User: The target is the phage tail assembly chaperone-like domain-containing protein from Moritella viscosa: MQENNTNSELGYLDAEMANETKWSTVRVIRDAKLKATDWLVIKYMGSGESLPDAWKQYRSTLRDIPQSGVEPDAIVWPLKPAIS

The starting binder is a nanobody: EVQLVESGGGLVQPGGSLRLSCAASGVTIKKESHGWFRQAPGKGREFVATHSSSVEERRTNYADSVKGRFTISRDNAGNSVYLQMNSLRAEDTAVYYCLFSKDLLLDDGRFPAYWGQGTQVTVSS

Backbone model:
């Protein structure tokens, strides 16, 4: 059985454009989540202290989502650590 | 070059109020998170307040010791941030500093923090 590809160069391009739009949305959400934690970074940096490891991991996971190999619709967003 | 200039400090009686200003140049405060810190004589620098730049989770956070008495705010048109300090106590006596850090989205503290020179607040009973 052989798949017929004669009709889909335009459909392929439409799917790629839709996928890029989904990734653009993912990056906006990721950036908003990172920015929501900036106050903690400022708090620890201004006190001369290191950001707690749980928060470092959370922010690192967020930054790496576009390179995770997961499709945009399948992303599982990390949970925020508890604030102590 | 980024410059921060704090002002508005002074001598005030307990229970009084002061409004600190931090005028920024070389950075647009609307897009950056910022904070206020203070340093009392013989002590390390202490967190007072932060304002998140996130448009979706705009937040202010305060040290427990100032919560309910101090309010952080900003004036985007004047590119300035403020700390309104009410019900001042002797333990609030310190040099107050503002802080900005650029591009926190990319890396935790990779870009240098920018500090002002500080403004003295003295609460004398």
């Amino acid at each position: 059985m052989q798949e017929n590809n004669t009709n889909s160069e335009l459909g392929y391009l439409d799917a790629e454009m839709a996928n890029e739009t989904k990734w653009s949305t993912v990056r906006v959400i990721r950036d908003a989540k990172l920015k929501a934690t900036d106050w903690l970074v400022i708090k620890y940096m201004g006190s001369g202290e290191s950001l707690p490891d749980a928060w470092k991991q959370y922010r690192s996971t967020l930054r790496d989502i576009p390179q995770s190999g997961v499709e945009p619709d399948a992303i599982v967003w990390p949970l925020k650590p508890a604030i102590s | 070059e980024v410059q921060l200039v704090e002002s508005g400090g002074g001598l005030v009686q307990p229970g009084g109020s002061l409004r600190l200003s931090c005028a920024a140049s070389g950075v647009t405060i609307k897009k950056e998170s910022h904070g206020w810190f203070r340093q009392a004589p013989g002590k390390g620098r202490e967190f007072v307040a932060t304002h998140s730049s996130s448009v979706e989770e705009r937040r202010t956070n305060y040290a427990d010791s100032v919560k309910g008495r101090f309010t952080i705010s900003r004036d985007n048109a004047g590119n300035s941030v403020y700390l309104q300090m009410n019900s001042l106590r002797a333990e609030d006596t310190a040099v107050y500093y503002c802080l900005f850090s650029k591009d926190l989205l990319l890396d935790d503290g990779r870009f240098p923090a920018y500090w002002g020179q500080g403004t003295q607040v003295t609460v004398s009973s």

Where do they meet?

Expert: On a helical surface of the target, where Trp39, Val41 and Ile42 offer hydrophobic contact beside the charged Lys35, Asp38 and Arg59. The nanobody uses all three CDR loops, plus framework residues such as Phe37 and Phe47. Numbering is sequential along each chain rather than by an antibody scheme. All structures and binding changes here are computed, not measured.

User: In CDR2, the binder's Thr50 rests against the target's Trp39 and Ile42. Would T50F be a predicted gain or loss for binding?

Expert: Neither one. Phe50 touches the same two residues, while the binder's Trp115 loses contact with the target's Gly46. The ring seems to fit without adding anything.

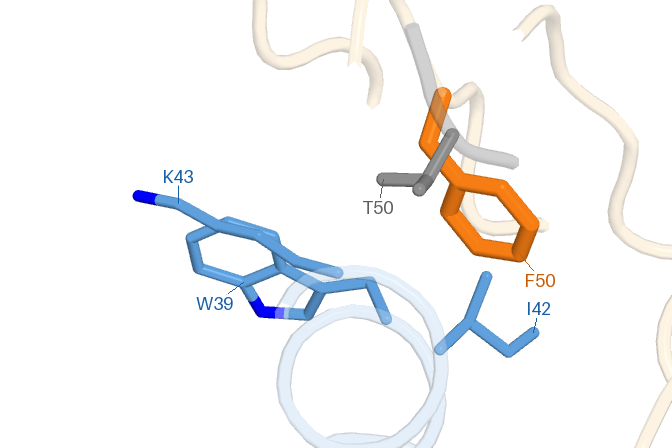
T50F beside the target's Trp39, Ile42 and Lys43, with the old side chain gray, the new one orange and target residues blue. In every panel, a dashed line is a polar contact in that particular model; the text counts only contacts that most of the models share.

User: In CDR3, Asp107 only grazes the target's Arg59 and Arg63. Is D107Q predicted to compromise recognition?

Expert: No, recognition is essentially unaffected. Gln107 just brushes Arg63. The aspartate is probably too loosely engaged for its charge to matter.

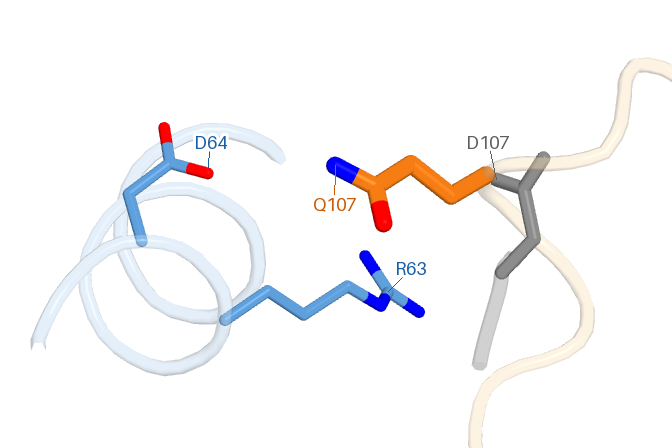
D107Q with the target's Arg63 and Asp64.

User: Thr50 touches the target's Trp39 and Ile42, and the binder's Ser52 hydrogen-bonds to the backbone of the target's Lys35. In what direction, if any, would T50K with S52E move predicted binding?

Expert: Downward, and the mutant has no reliable placement on the target. A charge against hydrophobic residues may be costly, as may losing the serine's hydrogen bond, but the two cannot be separated.

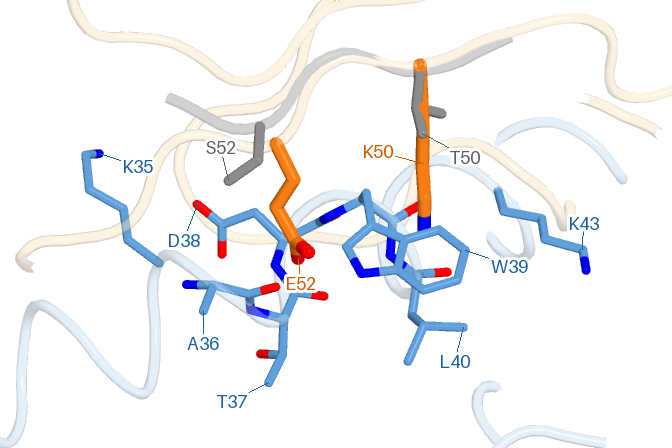
T50K and S52E laid onto the earlier pose, with target residues including Lys35, Asp38 and Trp39.

User: Assume S33M, G35D, S101G and L104F are introduced. In CDR1, Ser33 contacts the target's Ile42 and Gly35 skims it. In CDR3, Ser101 skims the target's Met45, while Leu104 lies against Asp38, Val41 and Ile42 and makes a backbone hydrogen bond to Arg59. Is binding predicted to drop?

Expert: Yes, it is predicted to drop, and no dependable pose emerges. Crowding or a buried charge near Ile42 is plausible, though no single mutation can be blamed.

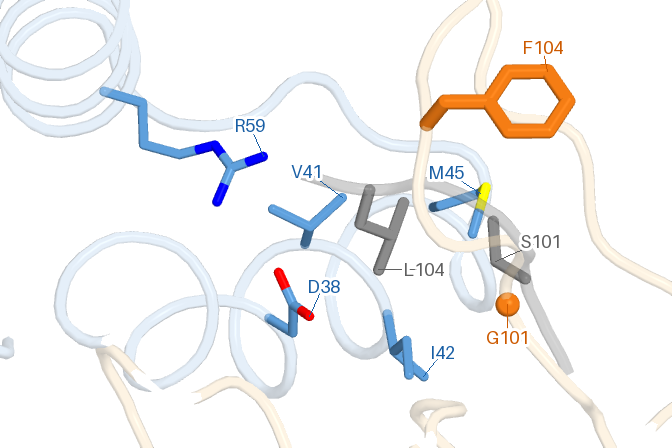
L104F and S101G laid onto the earlier pose, with the target's Asp38, Val41, Ile42, Met45 and Arg59.

User: Summarise the predicted binding consequence of D107S, at the aspartate that grazes the target's Arg59 and Arg63.

Expert: Predicted binding is essentially unaltered. Ser107 makes only glancing contact with Arg59. As with glutamine, this suggests the position contributes little in the starting pose.

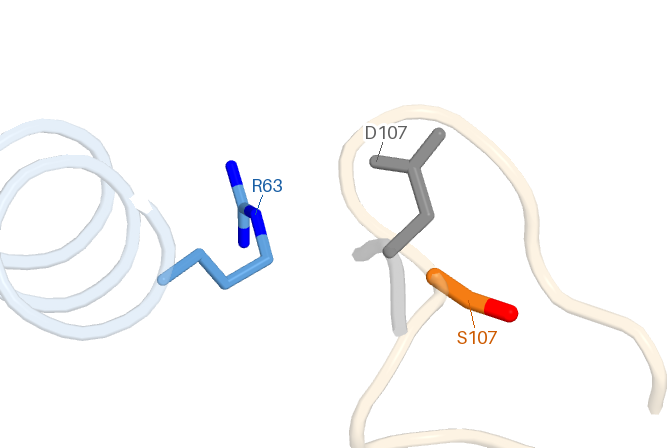
D107S with the target's Arg63.

User: The binder's Ser54 touches the target's Lys35 and Ala36, Glu56 touches Ala32, Leu99 touches Ile42, and Ala113 is faintly in contact with Met45. Is the S54L, E56R, L99V, A113V mutant predicted to be the better binder?

Expert: No, it is predicted worse, and its position on the target is uncertain. Arg56 could be repelled by the target's Lys35, and a shorter Val99 might fall short of Ile42, but both are guesses.

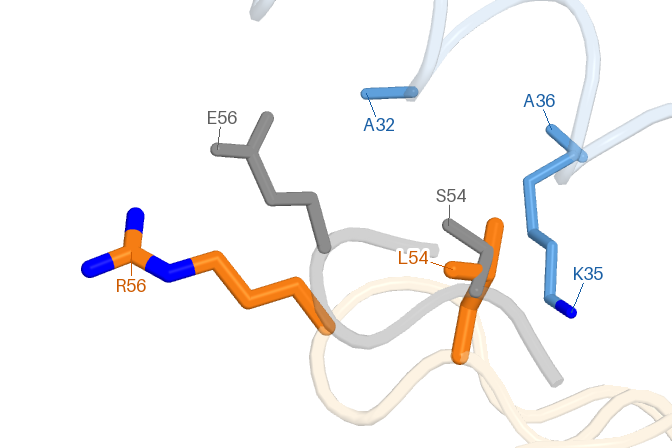
S54L and E56R with the target's Ala32, Lys35 and Ala36.

User: Next are T50I, S54E, L104F and L105N. On the target, Thr50 meets Trp39 and Ile42, and Ser54 meets Lys35 and Ala36. Leu104 meets Asp38, Val41, Ile42 and Arg59, and Leu105 meets Asp31, Leu34 and Lys35. Is this a predicted gain or loss?

Expert: Neither one. Ile50 keeps the threonine's partners, Glu54 has no lasting contact, and Phe104 only brushes Lys35 and Asp38. Asn105 hydrogen-bonds to Asp31 and touches Leu34. The binder's Ser101 gains Ile42 while Glu56 loses Ala32, so gains and losses may cancel.

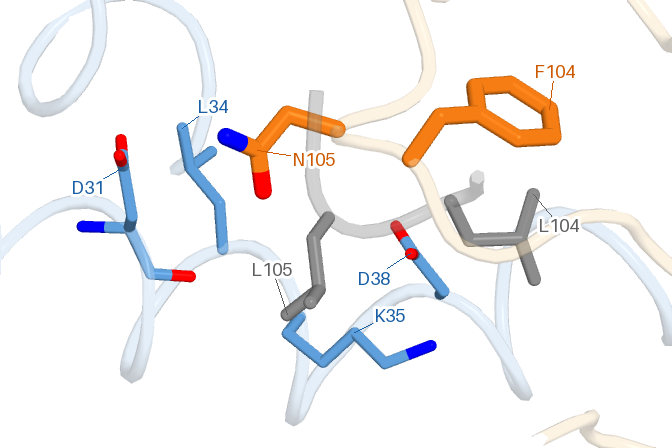
L104F and L105N, with the old binder laid onto the new pose, near the target's Asp31, Leu34, Lys35 and Asp38.

User: Is T50D, at the threonine against the target's Trp39 and Ile42, predicted to compromise recognition?

Expert: Yes, recognition is compromised, with no trustworthy pose. Phenylalanine and isoleucine are tolerated here, while both mutants with a charge fare worse. The likely cost is stripping water from a charged group to set it against a hydrophobic surface.

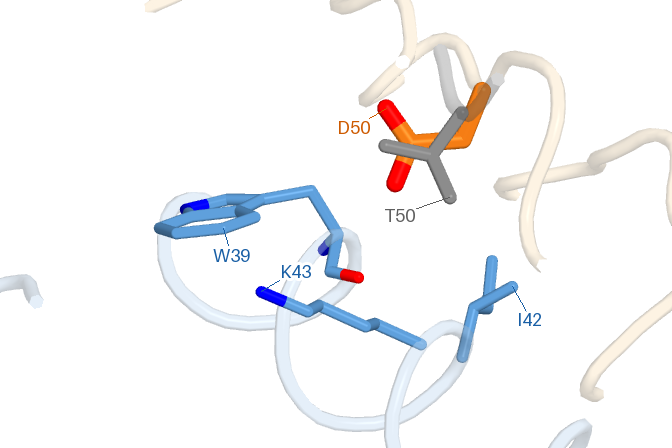
T50D with the target's Trp39, Ile42 and Lys43.

User: In CDR1, the backbone of Lys31 hydrogen-bonds to the target's Lys35. Which way, if any, would K31P move predicted binding?

Expert: It stays put. Pro31 has no persistent target contact, and Thr50 picks up the target's Lys43. The hydrogen bond appears dispensable, and the starting design remains the running best.

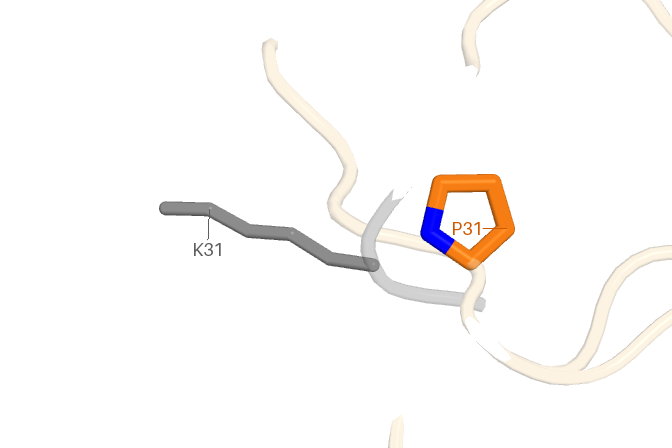
K31P, with no target residue close enough to be drawn.

User: Assume S33I and S54D are introduced, where Ser33 touches the target's Ile42 and Ser54 touches Lys35 and Ala36. Is binding predicted to drop?

Expert: No, it is predicted to rise, and this mutant becomes the running best. The pose shifts, with Ile33 against both Asp38 and Ile42, and Asp54 lightly touching Lys35. The binder's framework Arg45 gains a backbone hydrogen bond to the target's Ser47, while Glu56 loses Ala32 and Glu57 loses a salt bridge with the target's Lys80. Better hydrophobic contact and an acid near a lysine could both help, so the credit is shared.

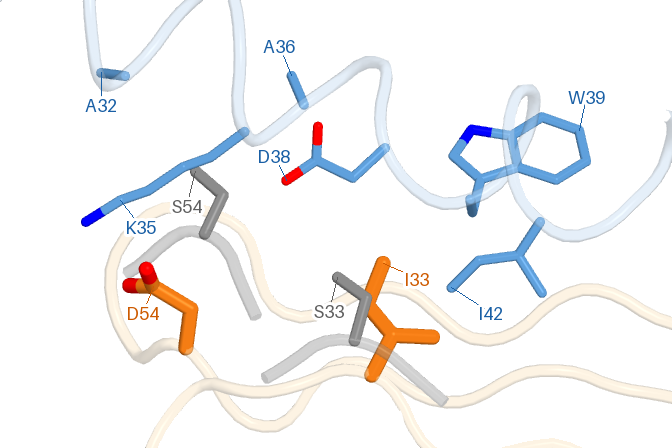
S33I and S54D with target residues including Lys35, Asp38, Trp39 and Ile42.

User: In that running best, Glu56 and Asp107 have no lasting target contact, Ser101 skims the target's Ile42, and Gly109 skims Met45. Summarise the predicted consequence of E56Y, S101A, D107P and G109D.

Expert: Predicted binding is enhanced, and all four are carried forward. Asp109 forms salt bridges with the target's Arg59 and Arg63 and touches Val41. Ala101 settles against Ile42, Pro107 grazes Arg63, and Tyr56 has no stable partner.

Nearby, the backbone of the binder's Leu106 hydrogen-bonds to Arg63, Phe111 trades Met45 for Asp38, and Asp103 comes close to the like-charged Asp38. Leu99 loses Ile42 and Leu104 loses Asp38. Pairing an acid with the two arginines is the most obvious explanation, though it is not isolated.

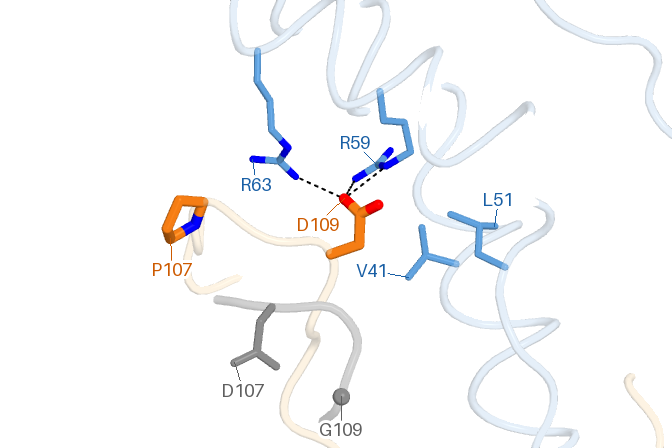
G109D and D107P, with the old binder laid onto the new pose, near the target's Val41, Leu51, Arg59 and Arg63.

User: Glu57 in CDR2 now makes no consistent contact with the target. Is the E57G mutant predicted to be the better binder?

Expert: Yes, it is predicted better and becomes the running best. Gly57 has no steady contact either, but its neighbor Tyr56 now lies against the target's Asp31, Ala32 and Lys35. Glycine permits backbone angles that other residues resist, which may let the loop bring the ring down.

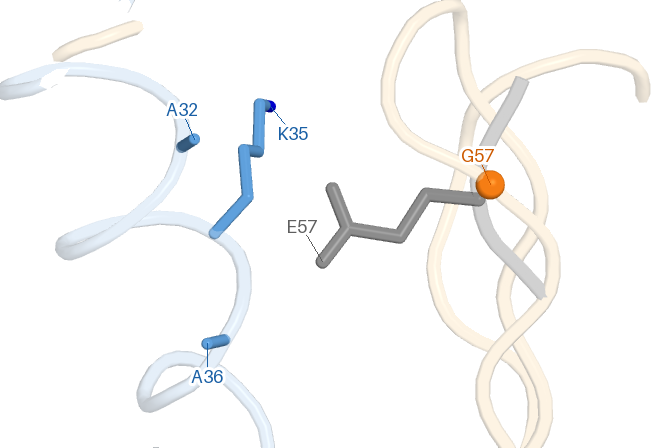
E57G with the target's Ala32, Lys35 and Ala36.

User: The binder's Asp103 forms a salt bridge with the target's Lys35 but sits near the like-charged Asp38. Would D103L be a predicted gain or loss?

Expert: A loss. Leu103 touches Asp38 and Val41, and the binder's Ile33, Thr50 and Phe111 gain hydrophobic contacts. But the salt bridge goes, Tyr56 leaves Asp31 and Lys35, and the binder's own Arg59 also leaves Lys35. Holding that lysine seems worth the nearby repulsion.

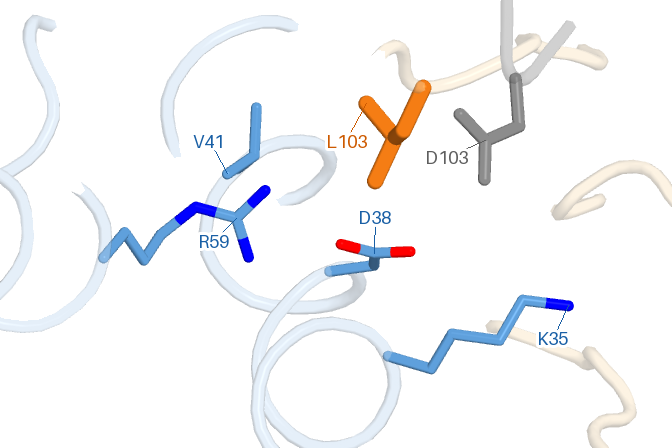
D103L with the target's Lys35, Asp38, Val41 and Arg59.

User: Asp54 only lightly touches the target's Lys35. Is D54E predicted to compromise recognition?

Expert: Yes, recognition is compromised despite the unchanged charge. Glu54 finds no steady partner. In CDR3, Phe111 moves from the target's Asp38 to Met45, Leu104 gains Asp38, and Asp103 draws away from it. The shorter acid may suit this pose better, but the contacts do not really explain the loss.

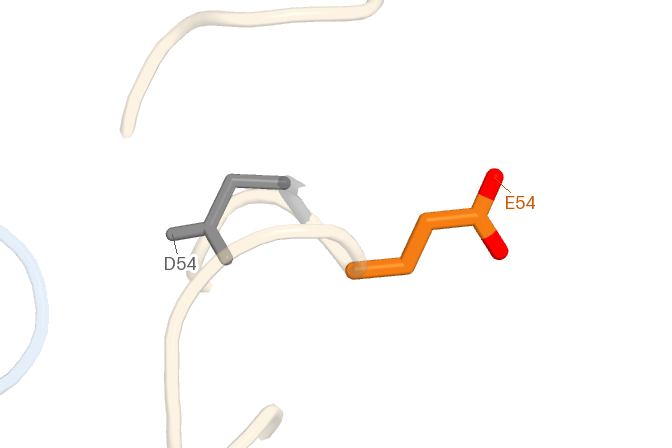
D54E, with the old binder laid onto the new pose and no target residue close enough to be drawn.

User: Ile33 sits against the target's Asp38 and Ile42. In what direction, if any, would I33W move predicted binding?

Expert: Sharply downward. Trp33 keeps both partners and adds Trp39, but the binder's Thr50 loses Trp39 and Tyr56 loses Lys35. The large ring probably wedges its neighbors away from the helix.

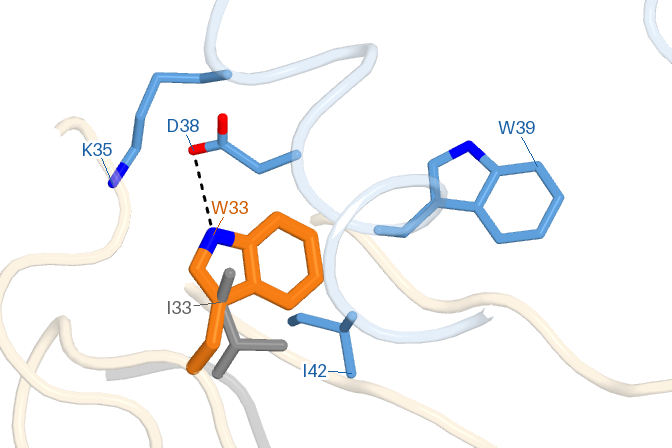
I33W with the target's Lys35, Asp38, Trp39 and Ile42.

User: Assume I33K, Y56L, R59E and D103Q are introduced. Ile33 touches the target's Asp38 and Ile42, and Tyr56 covers Asp31, Ala32 and Lys35. The binder's Arg59 touches Lys35 and Ala36, and Asp103 pairs with Lys35 near Asp38. Is binding predicted to drop?

Expert: Yes, it is predicted to drop. Lys33 keeps its partners and forms a salt bridge with Asp38, and Asp54 forms one with Lys35. However, Leu56 reaches only Ala32, Glu59 merely brushes Ala36, Gln103 merely brushes Asp38, and the binder's Phe111 loses Ile42. The new charge pairs apparently cannot repay those combined losses.

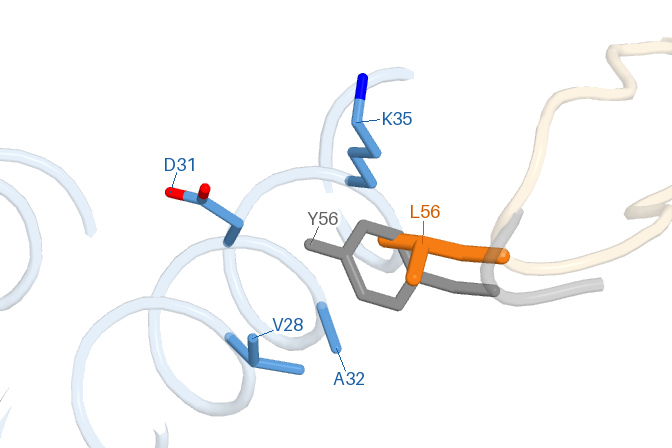
Y56L with the target's Val28, Asp31, Ala32 and Lys35.

User: Summarise the predicted consequence of Y56R, R59N, P107A and D109N. Tyr56 lies on the target's Asp31, Ala32 and Lys35, and the binder's Arg59 on Lys35 and Ala36. Pro107 grazes the target's Arg63, and Asp109 pairs with the target's Arg59 and Arg63.

Expert: Predicted binding is greatly reduced, and the pose shifts. Arg56 has no steady contact, Asn59 only skims Lys35 and Ala36, and Ala107 still grazes Arg63. Asn109 loses both salt bridges and just reaches Met45. Asp103 also loses Lys35 and Phe111 loses Asp38, although Ile33 and Leu104 gain contacts. Weakening the CDR2 and CDR3 holds together probably explains the size of the drop.

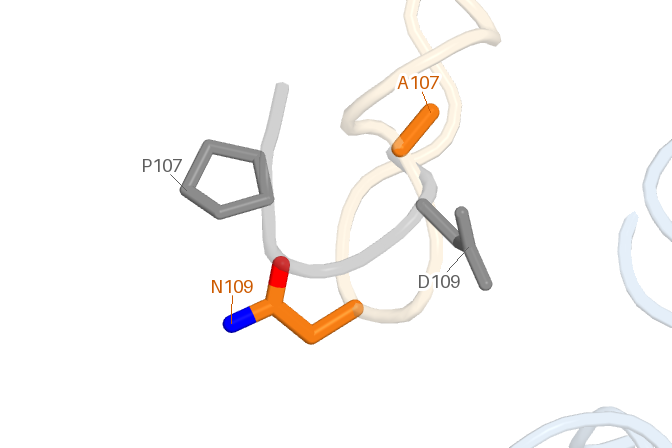
D109N and P107A, with the old binder laid onto the new pose and no target residue close enough to be drawn.

User: Leu105 now has only a faint contact with the target's Arg63. Is the L105T mutant predicted to be the better binder?

Expert: No, it is predicted worse. Thr105 lies against Leu34 and Lys35, Leu104 gains Asp38 and Val41, and Thr50 gains Ile42. Yet Asp109 loses both arginine salt bridges. CDR3 seems to rearrange, giving up its charge pairs for less valuable contacts.

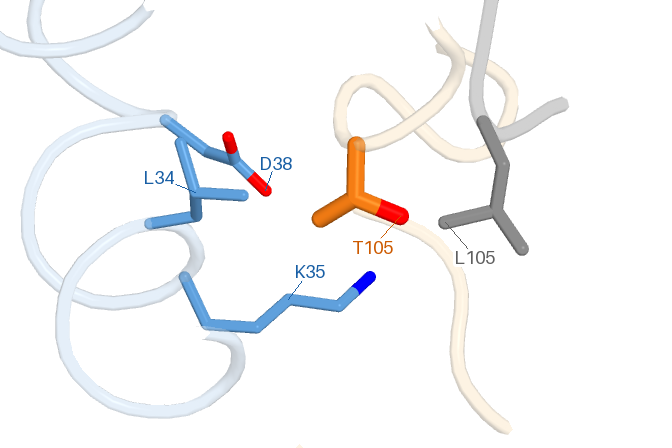
L105T with the target's Leu34, Lys35 and Asp38.

User: Which design is best overall?

Expert: The one carrying S33I, S54D, E56Y, E57G, S101A, D107P and G109D: EVQLVESGGGLVQPGGSLRLSCAASGVTIKKEIHGWFRQAPGKGREFVATHSSDVYGRRTNYADSVKGRFTISRDNAGNSVYLQMNSLRAEDTAVYYCLFAKDLLLPDDRFPAYWGQGTQVTVSS

It is predicted to bind far better than the starting design, with moderate confidence in the modelled interface.

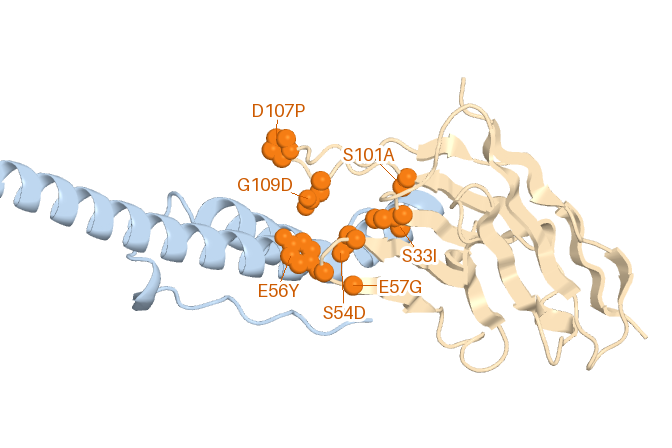
The whole final complex, with the target pale blue, the binder pale orange and side chains that differ from the start as orange spheres.

User: What does this target want from a binder?

Expert: The predictions favor a hydrophobic center with acids on its flank. The target's Trp39 and Ile42 are covered by the binder's Ile33, Thr50, Ala101 and Phe111, with framework Phe37, Phe47 and Asn61. Framework Arg45 and Trp115 hold the end near the target's Gly46. Position 33 appears to suit a medium hydrophobic side chain, and position 50 an uncharged one.

The predictions also favor aspartate at 109 for the target's Arg59 and Arg63, and at 103 for its Lys35. That lysine is further flanked by the binder's Arg59 and Tyr56, the latter helped by glycine at 57. Aspartate is preferred to glutamate at 54.

They disfavor charge at 50, tryptophan at 33, and mutations such as D103L and L105T that add surface contact at the expense of salt bridges.